An arginine on the target helps define this site: the long stem of its side chain offers a surface to lean on, while its charged tip can donate hydrogen bonds. Around it lie leucines, aromatic rings and polar amides. The target is photosystem II extrinsic protein V from cyanobacteria, and the starting design is a minibinder of 69 residues.

Target sequence: LTEELRTFPINAQGDTAVLSLKEIKKGQQVFNAACAQCHALGVTRTNPDVNLSPEALALATPPRDNIAALVDYIKNPTTYDGFVEISELHPSLKSSDIFPKMRNISEDDLYNVAGYILLQPKVRGEQWG

Starting binder: SEIEELETEIKQAEEIIKNLERQLEYREEAPDDGDNRELILAIKYQIINHQLTKLILEVELEEEEEAQQ

Folding the sequences together gives this model.
């Protein structure tokens, strides 16, 4: 689990950051608490046509294959084509009344879970997604 | 020592993974129904959780060994 494996795109401009082991541990905890019920192994149990593989994230509109884009999605979830906001159907910071697991998720938690999502295909390959 | 503690935690993660792998083999041989599919998914995810924990501990062990040189 090298620094290279823990290096991720933070935006669409090609900037990168390295997440620490502590940030990866925290991202795992957040994912397990808030995401894994539907996204264990990077699948989407409620919609198997869309998953958390690098290919699926890259083909989303907007692309969701960087940390900032994943953080934005969790704040403002949309359909895969980007046209419709779906906070009533998908957990988000603004729908925590429906999805109480989201109530105490901080900005650092979002950063860490985004890193965890991007890490998984790098260490798991096709077992993720 | 911290090295011995990290080595113990790695061994514990390995034993947990081994036990989960045996449970997975049992479930994959069982009849294929919706409940069994959900159990298989949960076990597979538990395995990857512990595998990531082990990878982190291995880096922490390497860092501790270098610090004690």
């Amino acid at each position: 689990l090298t620094e290279e494996l823990r290096t991720f795109p933070i935006n669409a401009q090609g900037d990168t950051a390295v997440l620490s082991l502590k940030e990866i541990k925290k991202g795992q905890q957040v994912f397990n608490a808030a995401c894994a019920q539907c996204h264990a192994l990077g699948v989407t149990r409620t919609n198997p046509d869309v998953n958390l593989s690098p290919e699926a994230l890259a083909l989303a509109t907007p692309p969701r294959d960087n940390i900032a884009a994943l953080v934005d999605y969790i704040k403002n979830p949309t359909t895969y084509d980007g046209f419709v906001e779906i906070s009533e159907l998908h957990p988000s910071l603004k729908s925590s009344d429906i999805f109480p697991k989201m109530r105490n998720i901080s900005e650092d938690d979002l950063y860490n879970v985004a890193g965890y999502i991007l890490l998984q295909p790098k260490v798991r390959g096709e077992q993720w997604g | 020592s911290e090295i011995e503690e990290l080595e113990t935690e790695i061994k514990q993660a390995e034993e947990i993974i081994k036990n989960l792998e045996r449970q997975l083999e049992y479930r994959e041989e069982a009849p294929d129904d919706g409940d069994n599919r959900e159990l298989i998914l949960a076990i597979k995810y538990q395995i990857i959780n512990h595998q990531l924990t082990k990878l982190i501990l291995e880096v922490e062990l390497e860092e501790e060994e270098e610090a004690q040189q």

All structures here are computed, and so is the direction of every change in binding; none has been checked by experiment.

The binder meets the target along its second helix. At one end, binder E38 forms a salt bridge with target R45. In the middle, binder Y45, I48, N49, Q51 and L52 cover a mixed polar and nonpolar surface that includes that arginine, R124. Farther along, binder L55, I56, V59 and E60 face target L1, L21 and K25. Each variant is compared with the current lead, initially the starting design, and every swap names a binder residue.

Q: What happens with L41→T + I56→Q, which places polar side chains toward both ends of the second helix?

A: Predicted affinity falls sharply. In the current lead, binder L41 rests against target L41 and R45, and binder I56 against target L21 and K25. The variant has no reliable bound pose, so its contacts are unknown. Loss of nonpolar surface is a plausible cause, though the two swaps cannot be separated.

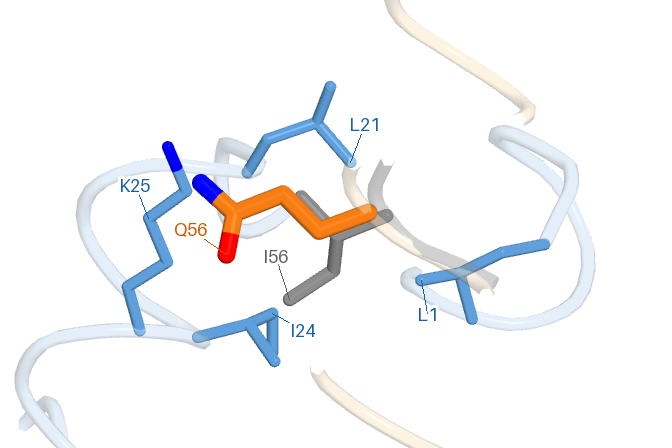
I56→Q is overlaid on the earlier design's pose, with the old side chain gray, the new one orange, and target L1, L21, I24 and K25 blue. Each close-up shows one of several predicted models, with close polar atoms joined by dashes; the text counts only contacts that most of the models share.

Q: How does E38→Y + L55→I fare, trading an acid for a ring and a leucine for its isomer?

A: It is expected to be a weaker binder. Binder Y38 lies against target R45, but the salt bridge made by E38 is gone. Binder I55 touches target L1, as the leucine does. The missing charge pair is the more visible explanation, although neither swap is tested alone.

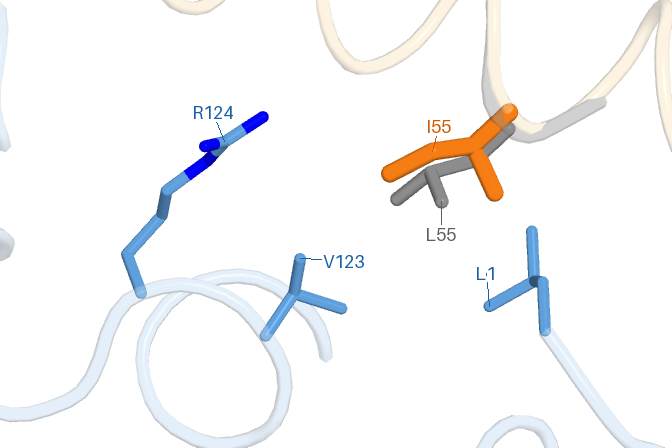
L55→I is shown with target L1, V123 and R124.

Q: What about I48→E + I56→Q, which replaces two isoleucines of the second helix?

A: Predicted binding is much weaker. Binder I48 ordinarily nestles among target L41, R124 and W128, with a backbone hydrogen bond to R124. Glutamate might seem a natural partner for arginine, yet the variant cannot be placed on the target with confidence. Burying a charge could be costly, but I56→Q is present again and could account for the loss.

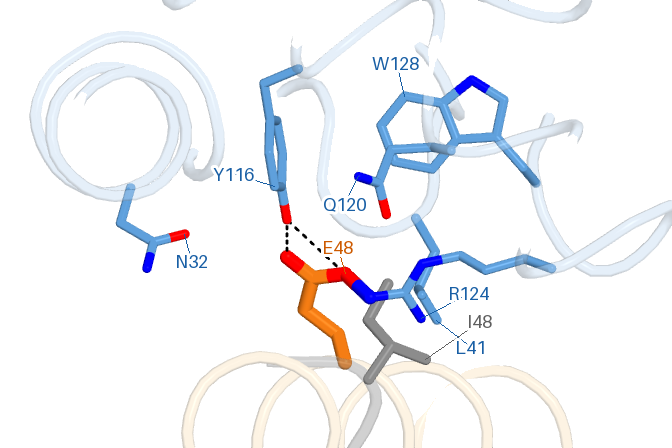
I48→E appears among target residues including L41, R124 and W128.

Q: Near the helix's far end, what comes of L55→F + E63→D?

A: Predicted affinity decreases. In the current lead, binder L55 contacts target L1, while binder E63 only grazes target L21. The variant's pose is uncertain, so the contacts cannot tell us whether the bulkier ring or the shorter acid is responsible.

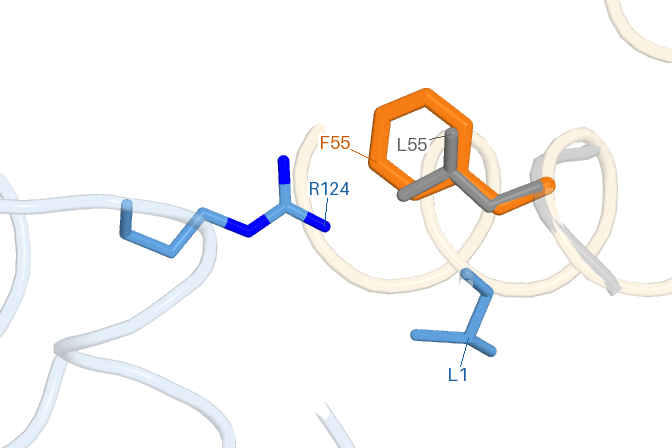
L55→F is drawn beside target L1 and R124.

Q: Suppose the pair is K44→V + I56→Q?

A: These swaps are expected to reduce affinity greatly, and no dependable pose emerges. Binder K44 lies against target L41, a contact that a short valine may struggle to make. All three variants carrying I56→Q suffer large losses, which suggests that position 56 needs a hydrophobic side chain, although that swap always has a companion.

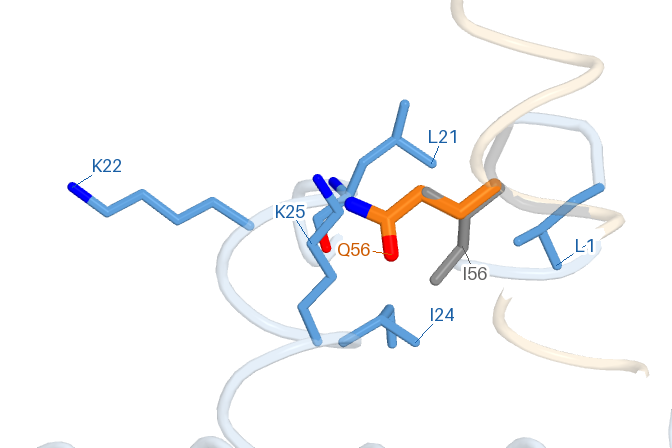
I56→Q is superimposed on the earlier design's pose, near target L1, L21, K22, I24 and K25.

Q: What does N49→D do alone, turning a mid-helix amide into an acid of similar shape?

A: Predicted binding is weaker. Binder D49 keeps the asparagine's hydrogen bonds to target Q28 and N32, and binder T53 gains a bond to Q28. However, binder L52 loses target L119, and binder I56 loses target L21. That lost packing, or the cost of drawing a charge out of water, may outweigh the hydrogen bonding.

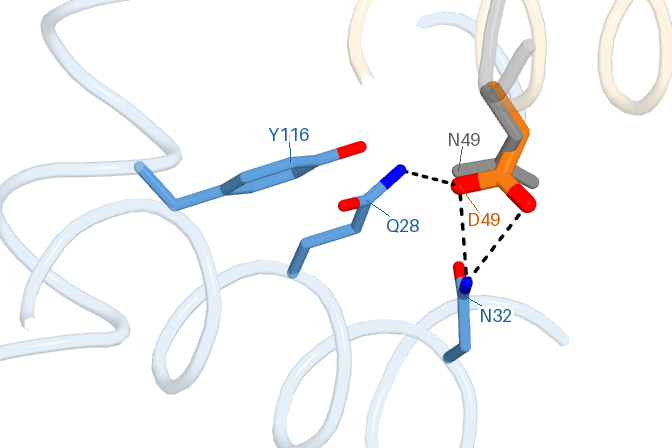
N49→D is shown with target Q28, N32 and Y116.

Q: One turn earlier, what is the effect of Y45→V?

A: Predicted affinity falls. Binder Y45 spreads across target F31, N32, A36, A40 and L41, and hydrogen-bonds to target N32 and Y116. The variant yields no trustworthy pose. Valine is probably too small to cover this patch, and its branching next to the backbone is also unfavorable in helices.

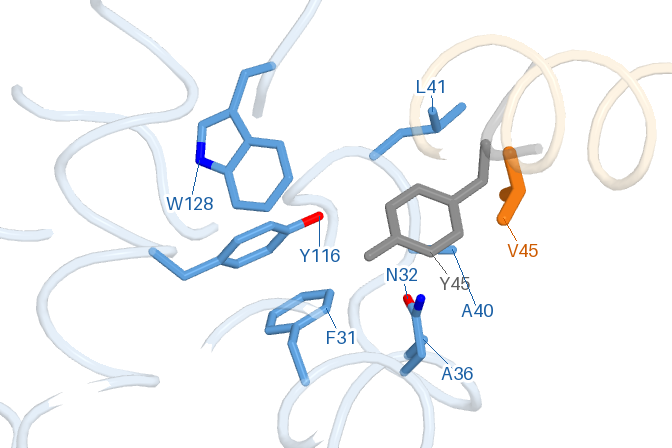
Y45→V appears with target F31, N32, A36, A40, L41, Y116 and W128.

Q: And A30→Q, in a loop of the binder?

A: Predicted affinity is essentially unchanged. Neither alanine nor glutamine makes a lasting contact with the target here, so the longer side chain presumably sits in water. The swap is not carried forward.

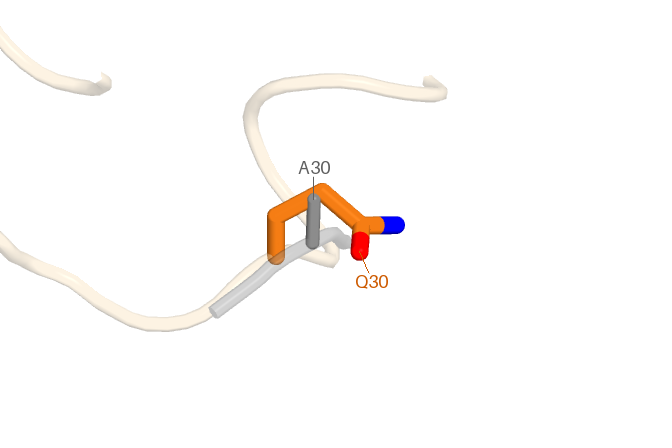
A30→Q is shown with no target residue near enough to draw.

Q: What follows from K44→L + Y45→P, at neighboring positions in the second helix?

A: The variant is expected to be a far weaker binder, with no well-defined pose. It replaces both the lysine that touches target L41 and the ring that covers the patch around target A36 and A40. Proline also lacks the backbone NH that a helix uses for hydrogen bonding, so it may distort the binding helix. The leucine's share in the result is unknown.

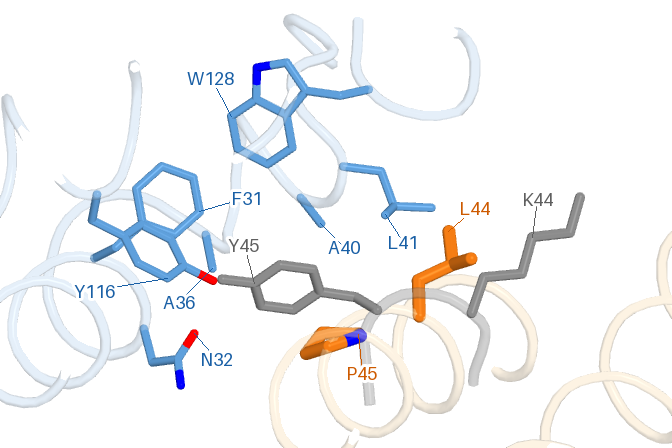
K44→L + Y45→P is drawn with target residues including F31, A36, A40 and L41.

Q: How does the design respond to L52→R, which puts a long, positive side chain in mid-helix?

A: Predicted affinity decreases steeply. Binder L52 sits against target I24, Y116 and L119, a largely hydrophobic surface. The variant's placement is unresolved, but arginine would probably have to bury its charge there, close to the like charge of target R124.

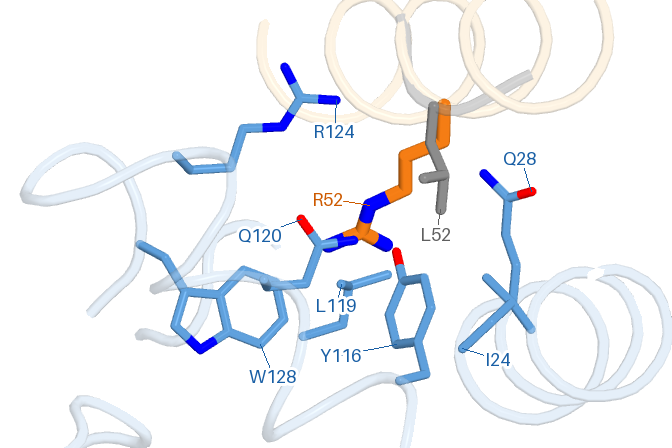
L52→R is laid over the earlier design's pose, with target residues including I24, Y116, L119 and R124.

Q: What if the swap runs from polar to nonpolar, as in N49→L?

A: Predicted binding is far weaker, and the variant settles into no convincing pose. Leucine's side chain cannot reproduce the asparagine's hydrogen bonds to target Q28 and N32. It may cover those amides while leaving them without a partner, which would explain why it costs more than aspartate does.

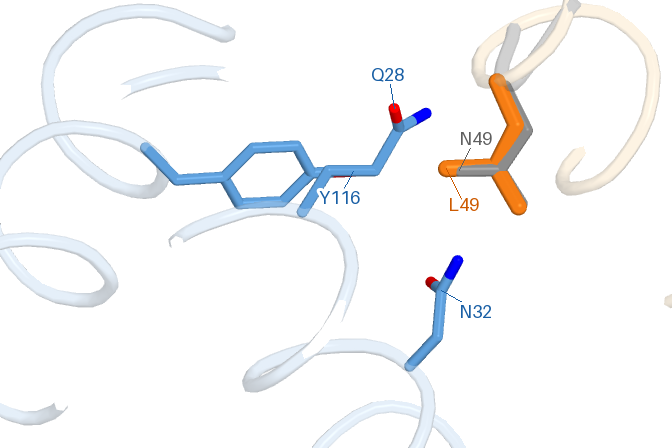
N49→L is placed on the earlier design's pose beside target Q28, N32 and Y116.

Q: What does V59→G do, removing a side chain late in the second helix?

A: Predicted affinity rises, and this variant becomes the current lead. Binder V59 contacts target L1 and L21, whereas G59 hardly reaches L21. Elsewhere, binder L52 exchanges target L119 for L1, and binder I56 exchanges target L21 for I24. Glycine usually destabilizes helices, and these contacts do not clearly explain the gain. Perhaps removing bulk lets the helix seat differently.

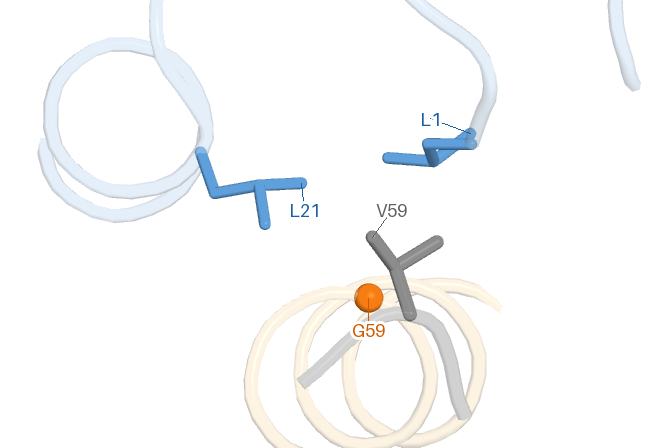
V59→G is shown with target L1 and L21.

Q: With G59 in place, how does L41→F + Y45→F turn out?

A: The pair is expected to enhance affinity, and both swaps join the current lead. Before the swap, binder L41 contacts only target L41; F41 also reaches target A40, V43 and R45. Binder F45 gives up the tyrosine's hydrogen bonds but stays against target F31, A36, A40 and L41, while binder L52 picks up target Q28. Broader packing at position 41 may supply the gain, though neither swap is isolated. In this setting, the tyrosine hydroxyl appears dispensable.

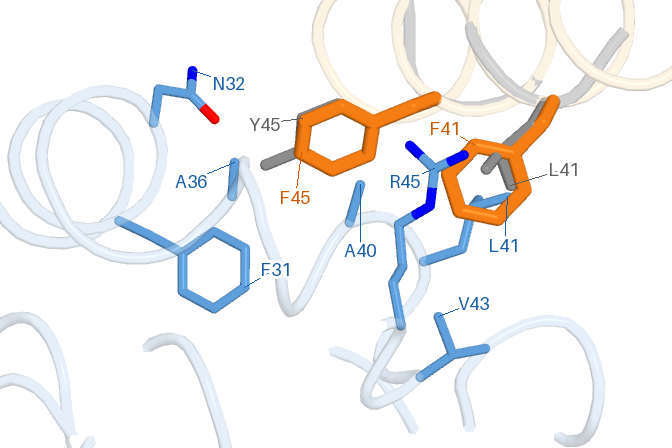
L41→F + Y45→F appears with target F31, N32, A36, A40, L41, V43 and R45.

Q: What comes of N49→Q, which lengthens the side chain by one carbon?

A: Predicted binding stays about the same. Binder Q49 keeps a backbone hydrogen bond with target Q28 and the bond to target N32, and trades its other link to Q28 for one to target Y116. Taken with the aspartate and leucine results, this suggests that a neutral amide matters more than its exact length. The current lead retains N49.

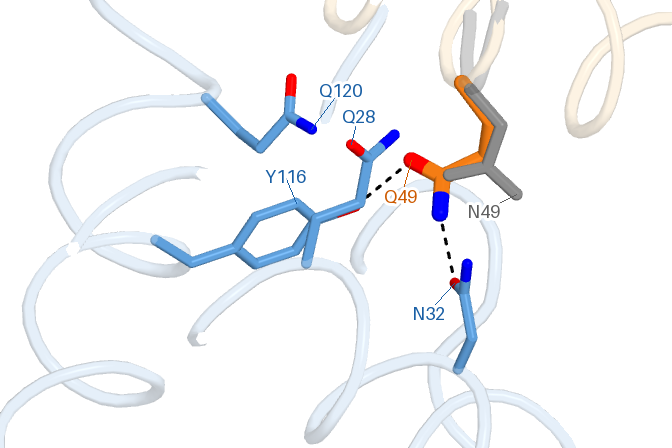
N49→Q is drawn with target Q28, N32, Y116 and Q120.

Q: How about F45→L + L52→I, where both positions remain hydrophobic?

A: Predicted affinity falls a long way. Binder L45 touches only target A40, losing the ring's contacts with F31, A36 and L41. Binder L52 meets target L1, Q28, Y116 and L119, whereas I52 meets Q28, Q120 and R124, a more polar set. Binder N49 also loses a hydrogen bond to target Q28, although binder I48 gains a backbone bond with target R124. Size and shape seem to matter as well as hydrophobicity, but the loss cannot be assigned to either swap.

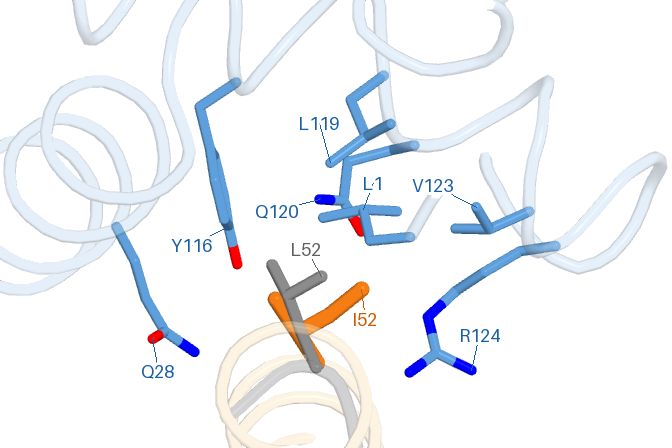
L52→I is shown among target L1, Q28, Y116, L119, Q120, V123 and R124.

Q: What happens with I48→Q + T53→D, bringing an amide and an acid to the middle of the helix?

A: Predicted affinity increases, and the current lead takes on both swaps. Binder Q48 keeps the isoleucine's packing against target L41 and R124 and loses W128. It adds a backbone hydrogen bond with R124 and a bond to the backbone of target Q127. Binder D53 merely brushes target Q28, to which T53 hydrogen-bonds.

The changes spread along the helix. Binder L52 moves from target L1 to I24, binder L55 gains target V123, and binder E63 forms a salt bridge with target R6, while binder F45 loses target F31 and L41. Glutamine may suit position 48 because its stem can pack while its neutral tip donates a hydrogen bond, as charged glutamate cannot. Still, the credit belongs to the pair.

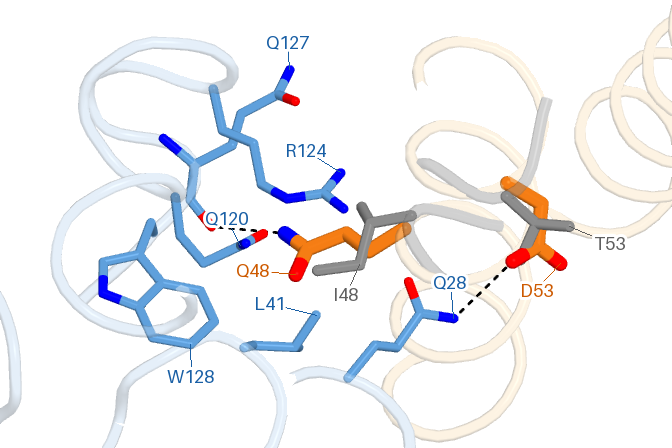
I48→Q + T53→D appears with target Q28, L41, Q120, R124, Q127 and W128.

Q: On the binder's first helix, what does Q12→E do?

A: Predicted affinity holds roughly level. Neither residue is in steady contact with the target, so the added charge probably has little to act on. The current lead keeps Q12.

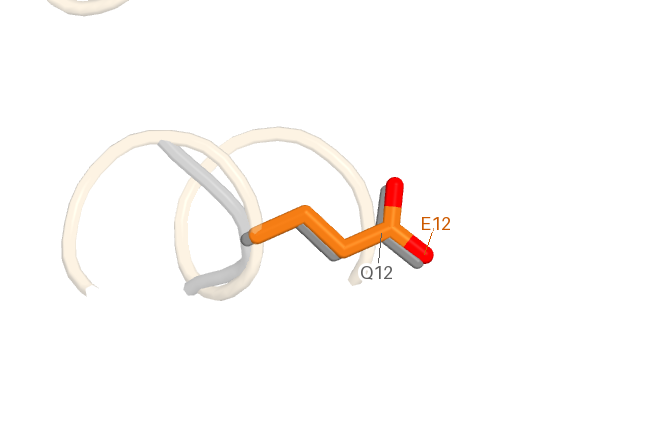
Q12→E is shown with no target residue within drawing range.

The best design overall carries L41→F + Y45→F + I48→Q + T53→D + V59→G. Its predicted binding is much stronger than that of the starting design, and its interface is modelled with confidence.

Final binder: SEIEELETEIKQAEEIIKNLERQLEYREEAPDDGDNRELIFAIKFQIQNHQLDKLILEGELEEEEEAQQ

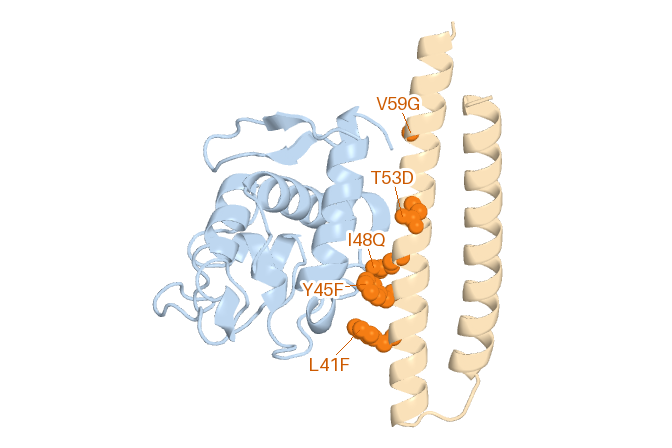
The whole final complex shows the target in pale blue and the binder in pale orange, with side chains that differ from the start as orange spheres.

So what does this target want from a binder? The predictions favor a helix with aromatic rings at binder positions 41 and 45: F41 over target A40, L41, V43 and R45, and F45 over target A36 and A40. They favor leucine at 52, against target I24, Q28 and Y116, and probably a hydrophobic residue at 56, against target I24 and K25. Binder K44 and L55 add packing on target L41 and V123 respectively, while position 59 does better with glycine than with valine.

Between these nonpolar contacts, the predictions favor neutral amides: binder Q48 toward target R124 and the Q127 backbone, and asparagine or glutamine at 49 toward target N32. Binder Q51, never varied, also hydrogen-bonds to target R124. At the ends of the interface, binder E38 and E63 pair with target R45 and R6 respectively.

The clearest things to avoid in the binder, by these predictions, are arginine at 52, leucine or aspartate at 49, and valine in place of the ring at 45. Paired swaps also cast doubt on glutamine at 56, glutamate at 48, proline or leucine at 45, isoleucine at 52, and giving up the acid at 38.